# Side-chain preferences of a minibinder for MacB

The target is the macrolide export ATP-binding/permease protein MacB from Methanococcus, or possibly one domain of it. Its binding site spans helices, strands and loops, mixing aromatic and aliphatic residues with charged ones. All structures and binding outcomes described here are computed, and none is measured.

Target sequence: MILIETKNVIKTYGVGEAKSNVLKGVNLKIEEGEFVMIMGPSGCGKSTLMNVLGLLDVPSKGDVYIKGKKTTKMNENERAVFRRKISGFIFQQFHLIGTLTALGNVELPMTLDGKEETFRQKRAKELLNIVGLSERENYKPSQLSGGQQQRVAIARSLSNNPKLLFADEPTGNLDSKSGKQVMEILENLHHEGMTIVMVTHDNYMIKYATKVIRMKDGEILEIDKVKDGEVVETEVVKKEA

Starting 70-residue binder: MDLDKIAKFNREEFVKFLREIKQESKEEAKKNGLDVEKSVRQLFFILEDQFSTFLEKYGKKEVFEEVKNE

Predicted starting complex, target first:
């Protein structure tokens, strides 16, 4: 079942001589249950593509469909509601609120939605357990390692039971041991049916993928199908000149 | 800080809270060698999603946008 589809997505920033075509007509399909890596050199548009796929940004031209619904017709409020309902986001920087505990960081959205205290605390504790931090729920970010902080951020991203996770360089600030722990959590979520879209420059991450989208200069060049850490099929989308 | 207290902030308290979080994000991005503007943009995206219902129901969207764009 197709979860995300783009049709000729173009993204342009700036005006006049400062104008930059960051995405130059992107067509792709992401199916439910895939673990997709978007890869390419610095400045190729991979983070911009993730932002457009995740409804953090609106394409300049073209369309994005999520679960068959055209999202480019949505106003900003509709997009925010839909985005919050279906997806969670993980960034390279953890974006935790330093004055709140790990539990508080995970619980805050439910608190502001007016959820009853017993319900939101139970849910937040369940989420911290999923990321292996039950024993650290009362720690503030300053008391957590970078890897533990990223695991809190993952727990926070799961609060609305998303079907889809976006991860932008999620291990980029972590040592190799902590990065492996983060990736094992994401791998487990994927095996339980989560669709994951990750931006990375690290070829080692291909071992976790089911699909690799290779970009250059705002375009998709190739789409690799990956099985058991090995590329088993390559679709050449655009031949380099 | 008590989560129920954040839900009851008046306009000035909410602005101060947002400015403190924004400044913390800038300092952490600098410490880690990350793009400060990108990091702040990501922070405010997360906060906007987390606070969406709250901002709408309690009329705090304008101050949120002001601090975001400072």
């Amino acid at each position: 079942m197709i979860l995300i589809e783009t049709k000729n997505v173009i993204k342009t920033y700036g005006v006049g001589e400062a104008k930059s075509n960051v995405l130059k007509g992107v067509n792709l399909k992401i199916e439910e249950g895939e673990f997709v890596m978007i890869m390419g050199p610095s400045g190729c548009g991979k983070s911009t593509l993730m932002n457009v796929l995740g409804l953090l940004d609106v394409p300049s031209k073209g369309d994005v469909y999520i679960k068959g619904k055209k999202t480019t017709k949505m106003n900003e409020n509709e997009r925010a509601v839909f985005r919050r309902k279906i997806s969670g986001f993980i960034f390279q920087q953890f974006h935790l609120i330093g004055t709140l505990t790990a539990l508080g960081n995970v619980e805050l959205p439910m608190t502001l939605d007016g959820k009853e205290e017993t319900f939101r605390q139970k849910r937040a504790k369940e989420l911290l357990n999923i990321v292996g931090l039950s024993e650290r729920e009362n720690y503030k970010p300053s008391q957590l390692s970078g890897g533990q902080q990223q695991r809190v951020a993952i727990a926070r991203s799961l609060s609305n039971n998303p079907k889809l996770l976006f991860a932008d360089e999620p291990t980029g600030n972590l040592d190799s041991k902590s990065g492996k722990q983060v990736m094992e959590i994401l791998e487990n979520l994927h095996h339980e049916g989560m669709t994951i879209v990750m931006v990375t420059h690290d070829n080692y991450m291909i071992k976790y993928a089911t699909k690799v989208i290779r970009m250059k200069d705002g375009e998709i060049l190739e789409i690799d199908k990956v099985k058991d850490g090995e590329v088993v099929e390559t679709e050449v989308v655009k031949k380099e000149a | 800080m008590d989560l129920d207290k954040i839900a009851k902030f008046n306009r000035e308290e909410f602005v101060k809270f947002l400015r403190e979080i924004k400044q913390e994000s800038k300092e952490e991005a600098k410490k880690n060698g990350l793009d400060v503007e990108k990091s702040v943009r990501q922070l405010f995206f997360i906060l906007e999603d987390q606070f969406s219902t709250f901002l709408e129901k309690y009329g705090k969207k304008e101050v949120f946008e002001e601090v975001k764009n400072e």

Each candidate carries mutations in the binder and is compared with the parent sequence, meaning the best design so far.

## 1. Gln42 to Glu, Phe45 to Trp

After these mutations in helix 3, the binder is predicted to hold MacB more tightly than its parent does. Glu42 preserves the packing on target Phe91 and His95 and the hydrogen bond to His95, despite the like charge of nearby target Asp168. Trp45 keeps target Leu56 but exchanges Arg83, Phe89 and Phe91 for Asn51. Both are carried forward, with their separate contributions unresolved.

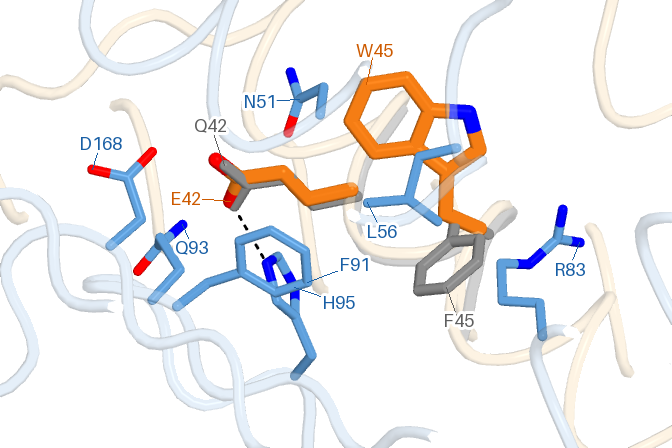
Gln42 to Glu and Phe45 to Trp near target Asn51, Leu56, Phe91 and His95, with old side chains gray, new ones orange and target residues blue. These views use one predicted model apiece and draw its polar contacts as dashes; the text goes by what most predictions agree on, which may be fewer bonds.

## 2. Asp49 to Glu, Glu56 to Asp, Lys61 to Ile

This form grips less tightly in the prediction and is set aside. Asp49 forms a salt bridge with target Arg83, whereas the longer Glu49 packs on target Arg84 instead. Binder positions 56 and 61 make little or no contact, so the lost bridge is the likeliest cause.

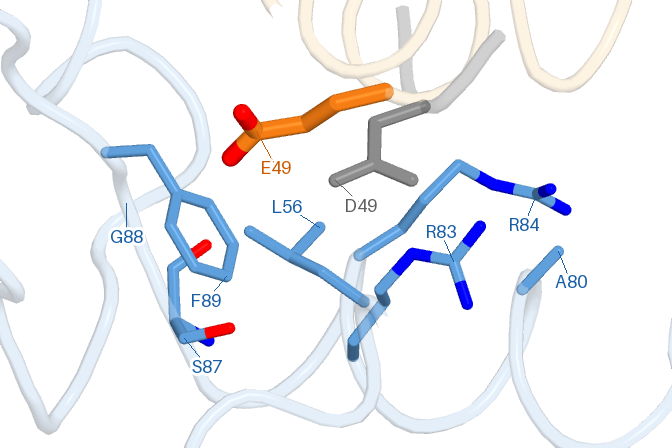
Asp49 to Glu beside target Arg83 and Arg84.

## 3. Glu42 to Gln, Trp45 to Tyr

These mutations lower predicted affinity, and the parent stands. Gln42 keeps the hydrogen bond to target His95 without a like charge beside Asp168. Tyr45 reaches target Leu56 but loses Asn51, which suggests that the larger indole fills this site better.

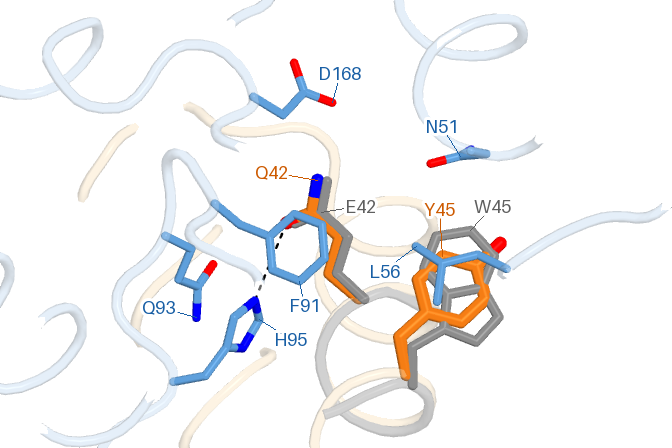
Glu42 to Gln and Trp45 to Tyr near target Asn51, Leu56 and His95.

## 4. Ser39 to Met

With Met39 in helix 3, the modelled binder holds on about as tightly as the parent, which is retained. Packing on target Gln93 and His95 replaces a hydrogen bond to Gln93, while binder Lys38 loses its salt bridge to target Asp168. Gains and losses may cancel.

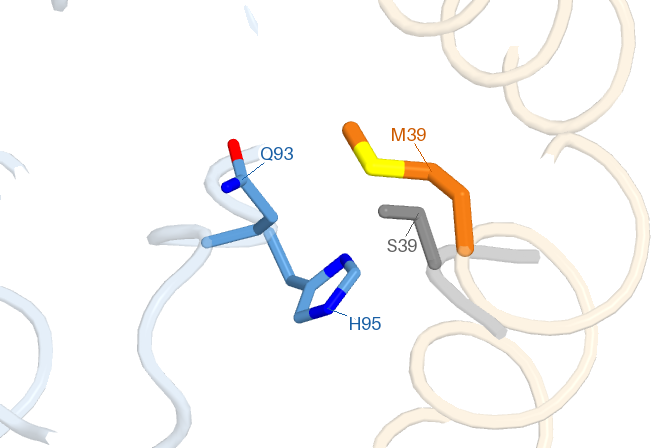
Ser39 to Met beside target Gln93 and His95.

## 5. Phe17 to Arg, Ile21 to Phe, Ser39 to Thr

This form is predicted to grip far less tightly and is discarded. It cannot be placed reliably on MacB, so its contacts are unknown. In the parent, Phe17 and Ile21 of helix 2 rest on target Ile97, and Ser39 hydrogen-bonds to target Gln93. A charged arginine may suit Ile97 poorly, but no mutation can be singled out.

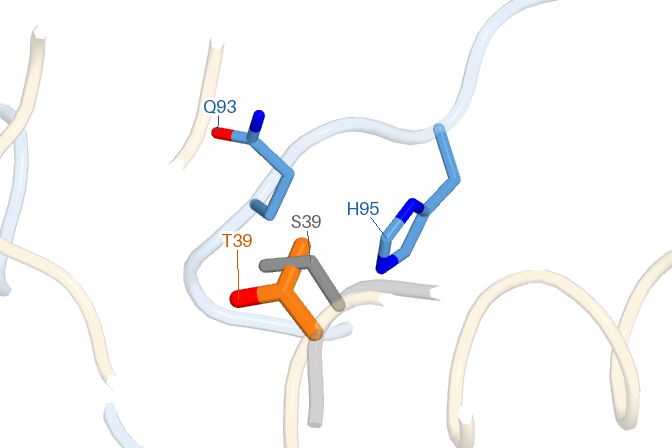
Ser39 to Thr near target Gln93 and His95.

## 6. Leu3 to Ile

This helix 1 mutation leaves computed affinity about the same and is not adopted. Ile3 still lies against target Leu100, Gly104, Glu107 and Leu108, giving up only Thr111. The patch appears to accept either aliphatic isomer.

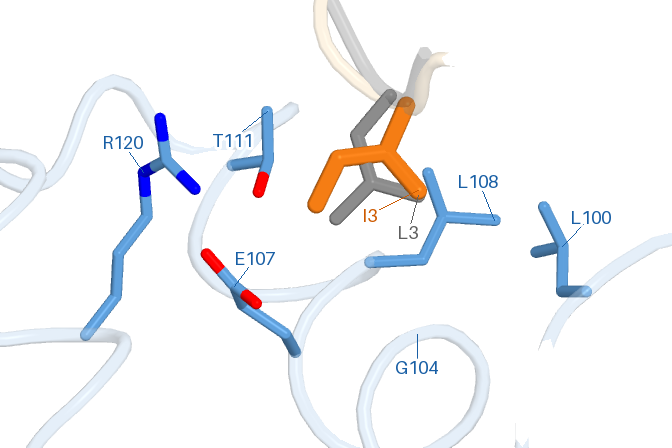
Leu3 to Ile against target Leu100, Gly104, Glu107, Leu108 and Thr111.

## 7. Leu3 to Tyr, Lys61 to Asp

After these mutations, the binder is expected to hold more loosely, so the parent remains. Tyr3 gains a hydrogen bond to target Glu107 but loses Leu108, possibly a poor trade of nonpolar packing for an exposed polar bond. Asp61 loses the lysine's marginal contact with target Glu76, and its reversed charge may also matter.

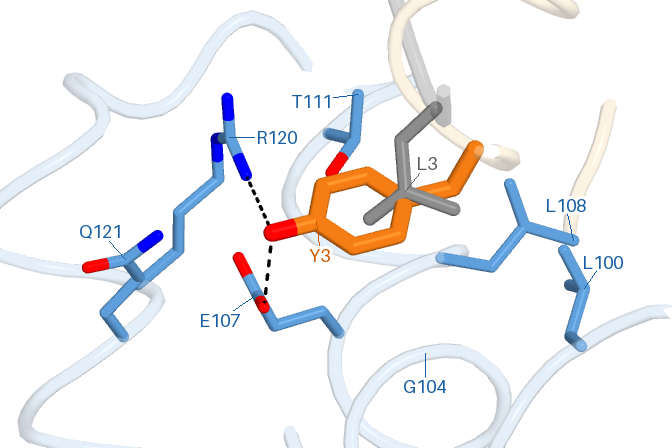
Leu3 to Tyr near target Glu107 and Leu108.

## 8. Glu42 to Ile, Ile46 to Asn, Thr53 to Trp

This form grips far less tightly in the model, has no dependable bound arrangement, and is dropped. Ile42 cannot supply the side-chain hydrogen bond to target His95. Asn46 puts a polar group where isoleucine meets target Phe91, His95 and Arg156, and Trp53 replaces a threonine hydrogen-bonded to target Asp113. Any of these could contribute.

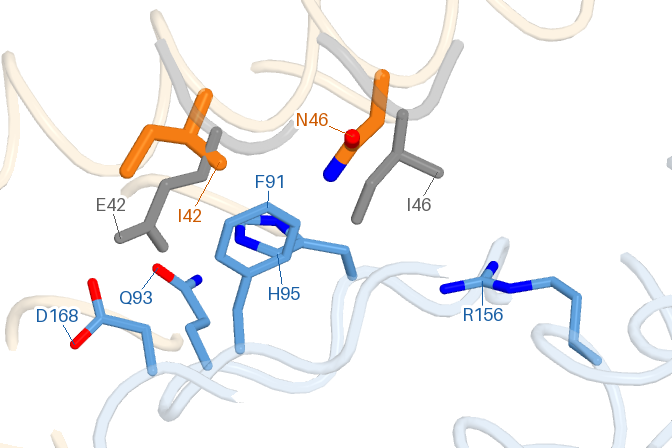
Glu42 to Ile and Ile46 to Asn near target Phe91, His95 and Arg156.

## 9. Ser52 to Leu

This helix 3 mutation raises predicted affinity and enters the parent sequence. Serine's hydrogen bond to target Arg84 gives way to packing on Val81 and Arg84, and binder Asp49 gains a backbone hydrogen bond with that arginine. An arginine's long stem offers nonpolar surface, which leucine probably exploits.

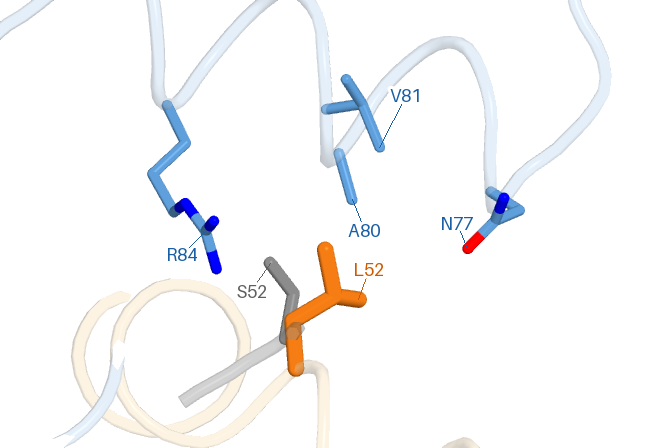
Ser52 to Leu beside target Val81 and Arg84.

## 10. Gln50 to Ile, Leu52 to Trp

With this pair, the binder is predicted to hold more tightly, and both are kept. Ile50 extends packing from target Pro109 to Leu108 and Arg156, although binder Ile46 loses the latter. Trp52 adds target Asn77 and Ala80 to the leucine's contacts. Broader nonpolar coverage at either position could explain the gain.

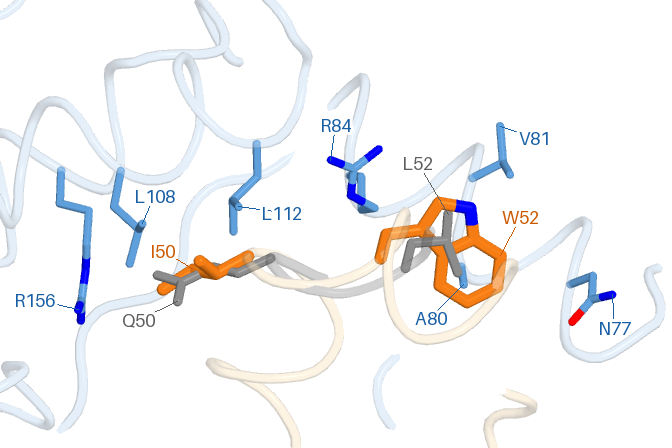
Gln50 to Ile and Leu52 to Trp near target Val81, Arg84, Leu108 and Arg156.

## 11. Leu3 to Pro, Ile21 to Gln, Leu43 to Arg

This form grips more tightly in the prediction and becomes the parent. Pro3, near the start of helix 1 where proline is usually tolerated, exchanges target Leu100 for Thr111. Gln21 stays on target Ile97, and Arg43 adds a hydrogen bond to its packing on target His95. Binder Asp4 also regains a salt bridge with target Arg120, while a few contacts along helix 3 lapse. The credit cannot be divided.

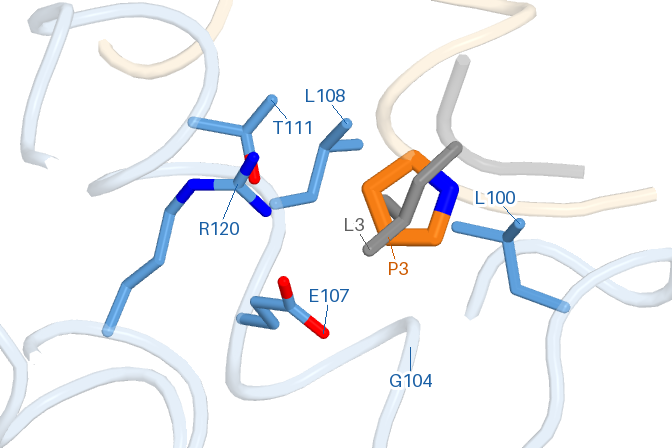
Leu3 to Pro against target Gly104, Glu107, Leu108 and Thr111.

## 12. Asp4 to Glu, Glu24 to Gly, Glu42 to Val

These mutations greatly lower predicted affinity and are rejected. Glu4 keeps the bridge to target Arg120. Val42 loses the hydrogen bond to target His95, and binder Lys38 loses its bridge to target Asp168. Gly24 gives up glancing contact with the target's Ile97 loop and may destabilize helix 2, so valine need not be solely responsible.

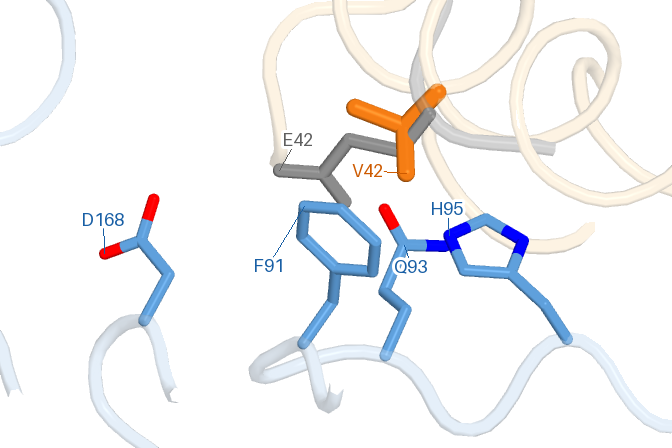
Glu42 to Val near target Phe91, His95 and Asp168.

## 13. Arg43 to Met, Phe51 to Leu

After these helix 3 mutations, the modelled binder holds more loosely, and the parent is kept. Met43 packs on target His95 without hydrogen-bonding to it. The smaller Leu51 touches target Leu112 but no longer Leu108, and binder Trp52 loses a hydrogen bond to target Asp113. Polar and nonpolar losses may both count.

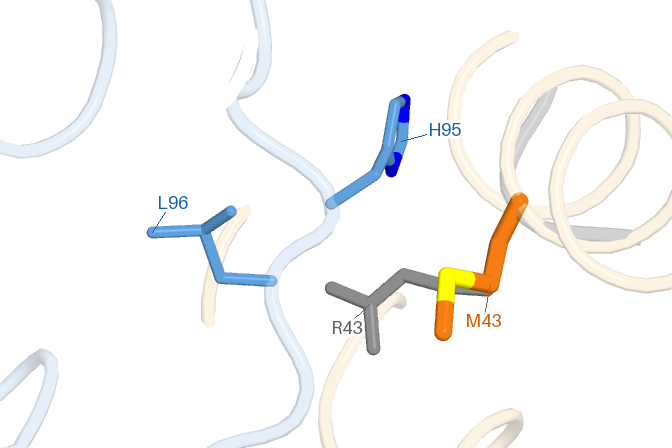
Arg43 to Met beside target His95 and Leu96.

## 14. Asp4 to Glu, Ile46 to Leu

This form is expected to grip about as tightly and is not carried forward. Glu4 preserves the bridge to target Arg120, while Leu46 keeps target Phe91 and adds His95. Both positions seem to tolerate conservative exchange, making Glu4 an unlikely cause of the loss in candidate 12.

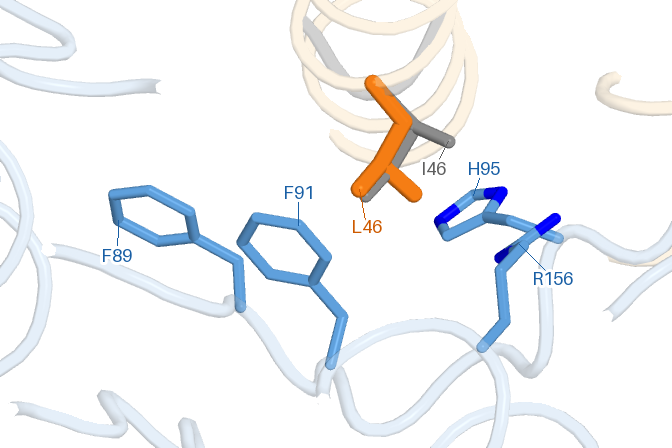
Ile46 to Leu near target Phe91 and His95.

## 15. Phe17 to Ile

This mutation lowers computed affinity, so phenylalanine stays. Ile17 no longer reaches target Ile97, and farther away binder Phe51, Trp52 and Lys60 lose contacts. Hydrophobicity alone seems insufficient here, as the ring's reach probably helps seat the binder.

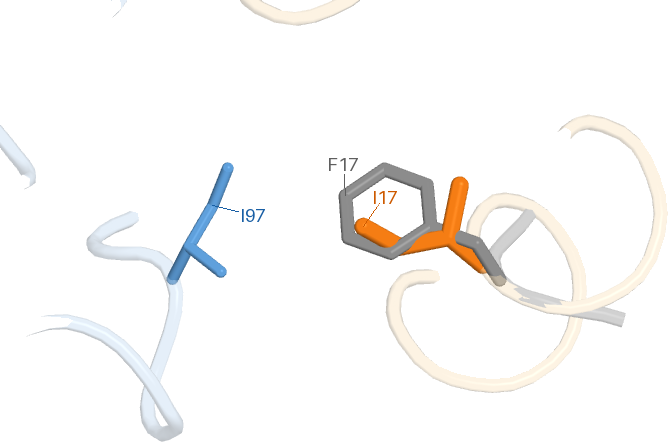
Phe17 to Ile near target Ile97.

## 16. Ala7 to Tyr

With Tyr7 in helix 1, the binder is predicted to hold more loosely, and alanine is retained. Alanine only grazes target Thr111 and Leu112. Tyrosine packs on Leu112, but binder Pro3 loses target Glu107 and Leu108, even as binder Met1 gains contacts. The bulky ring may displace the helix.

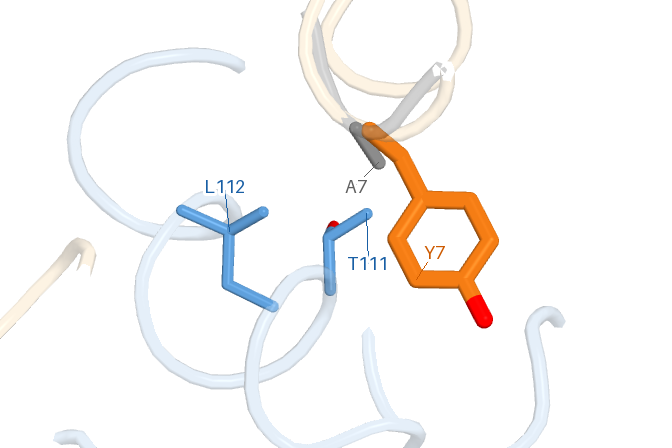
Ala7 to Tyr beside target Thr111 and Leu112.

## 17. Asp4 to Glu, Gln21 to Asn, Ala29 to Ile

This form grips far less tightly in the prediction and is set aside. Glu4 keeps its salt bridge, Asn21 adds hydrogen bonds to target Thr99, and Ile29, like alanine, hardly meets target Gln93. These local contacts do not explain the decline. A shifted pose might, since binder Arg43, Ile50 and Trp52 lose their respective contacts with target His95, Pro109 and Asp113 (the first and last being hydrogen bonds).

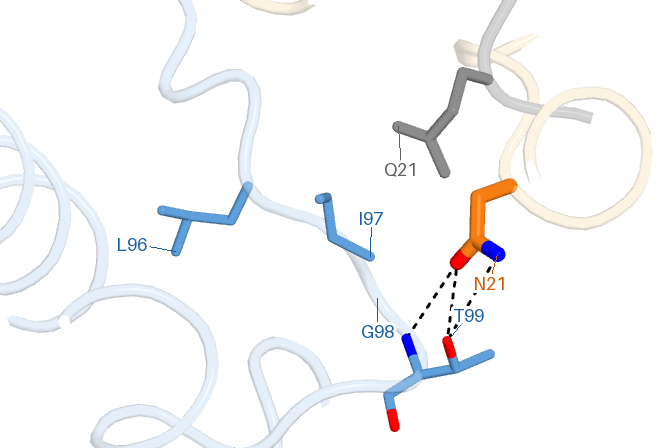
Gln21 to Asn near target Ile97 and Thr99.

## What the predictions favor

The best design is candidate 11, which has a confidently modelled interface and is predicted to bind far more tightly than the starting binder. It carries Pro3, Gln21, Glu42, Arg43, Trp45, Ile50 and Trp52.

Final sequence: MDPDKIAKFNREEFVKFLREQKQESKEEAKKNGLDVEKSVRERFWILEDIFWTFLEKYGKKEVFEEVKNE

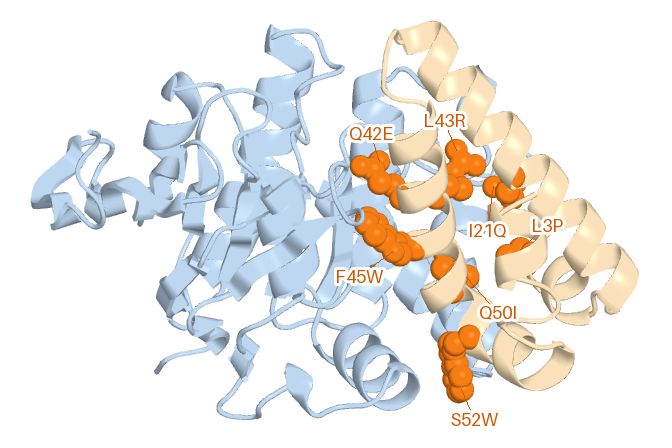
The final complex, with the target pale blue, the binder pale orange and side chains that differ from the start as orange spheres.

Helix 3 carries most of the interface. The predictions favor hydrogen-bonding side chains at binder positions 42 and 43 for target His95, tryptophan at 45 over target Asn51 and Leu56, and an aliphatic residue at 46 against target Phe91. They favor aspartate at 49 for target Arg83, Ile50 and Phe51 on the target surface around Leu108, and a large nonpolar residue at 52 along target Arg84. Outside this helix, they favor a compact nonpolar residue at 3, an acid at 4 facing target Arg120, and phenylalanine at 17 reaching target Ile97.

The clearest things to avoid are isoleucine at 17 and tyrosine at 7, each of which weakens predicted binding on its own. Branched nonpolar residues at 42, tyrosine at 3 and glutamate at 49 are also suspect, although each appears only alongside other mutations. A new local contact seems worthwhile only when the rest of the interface stays in place.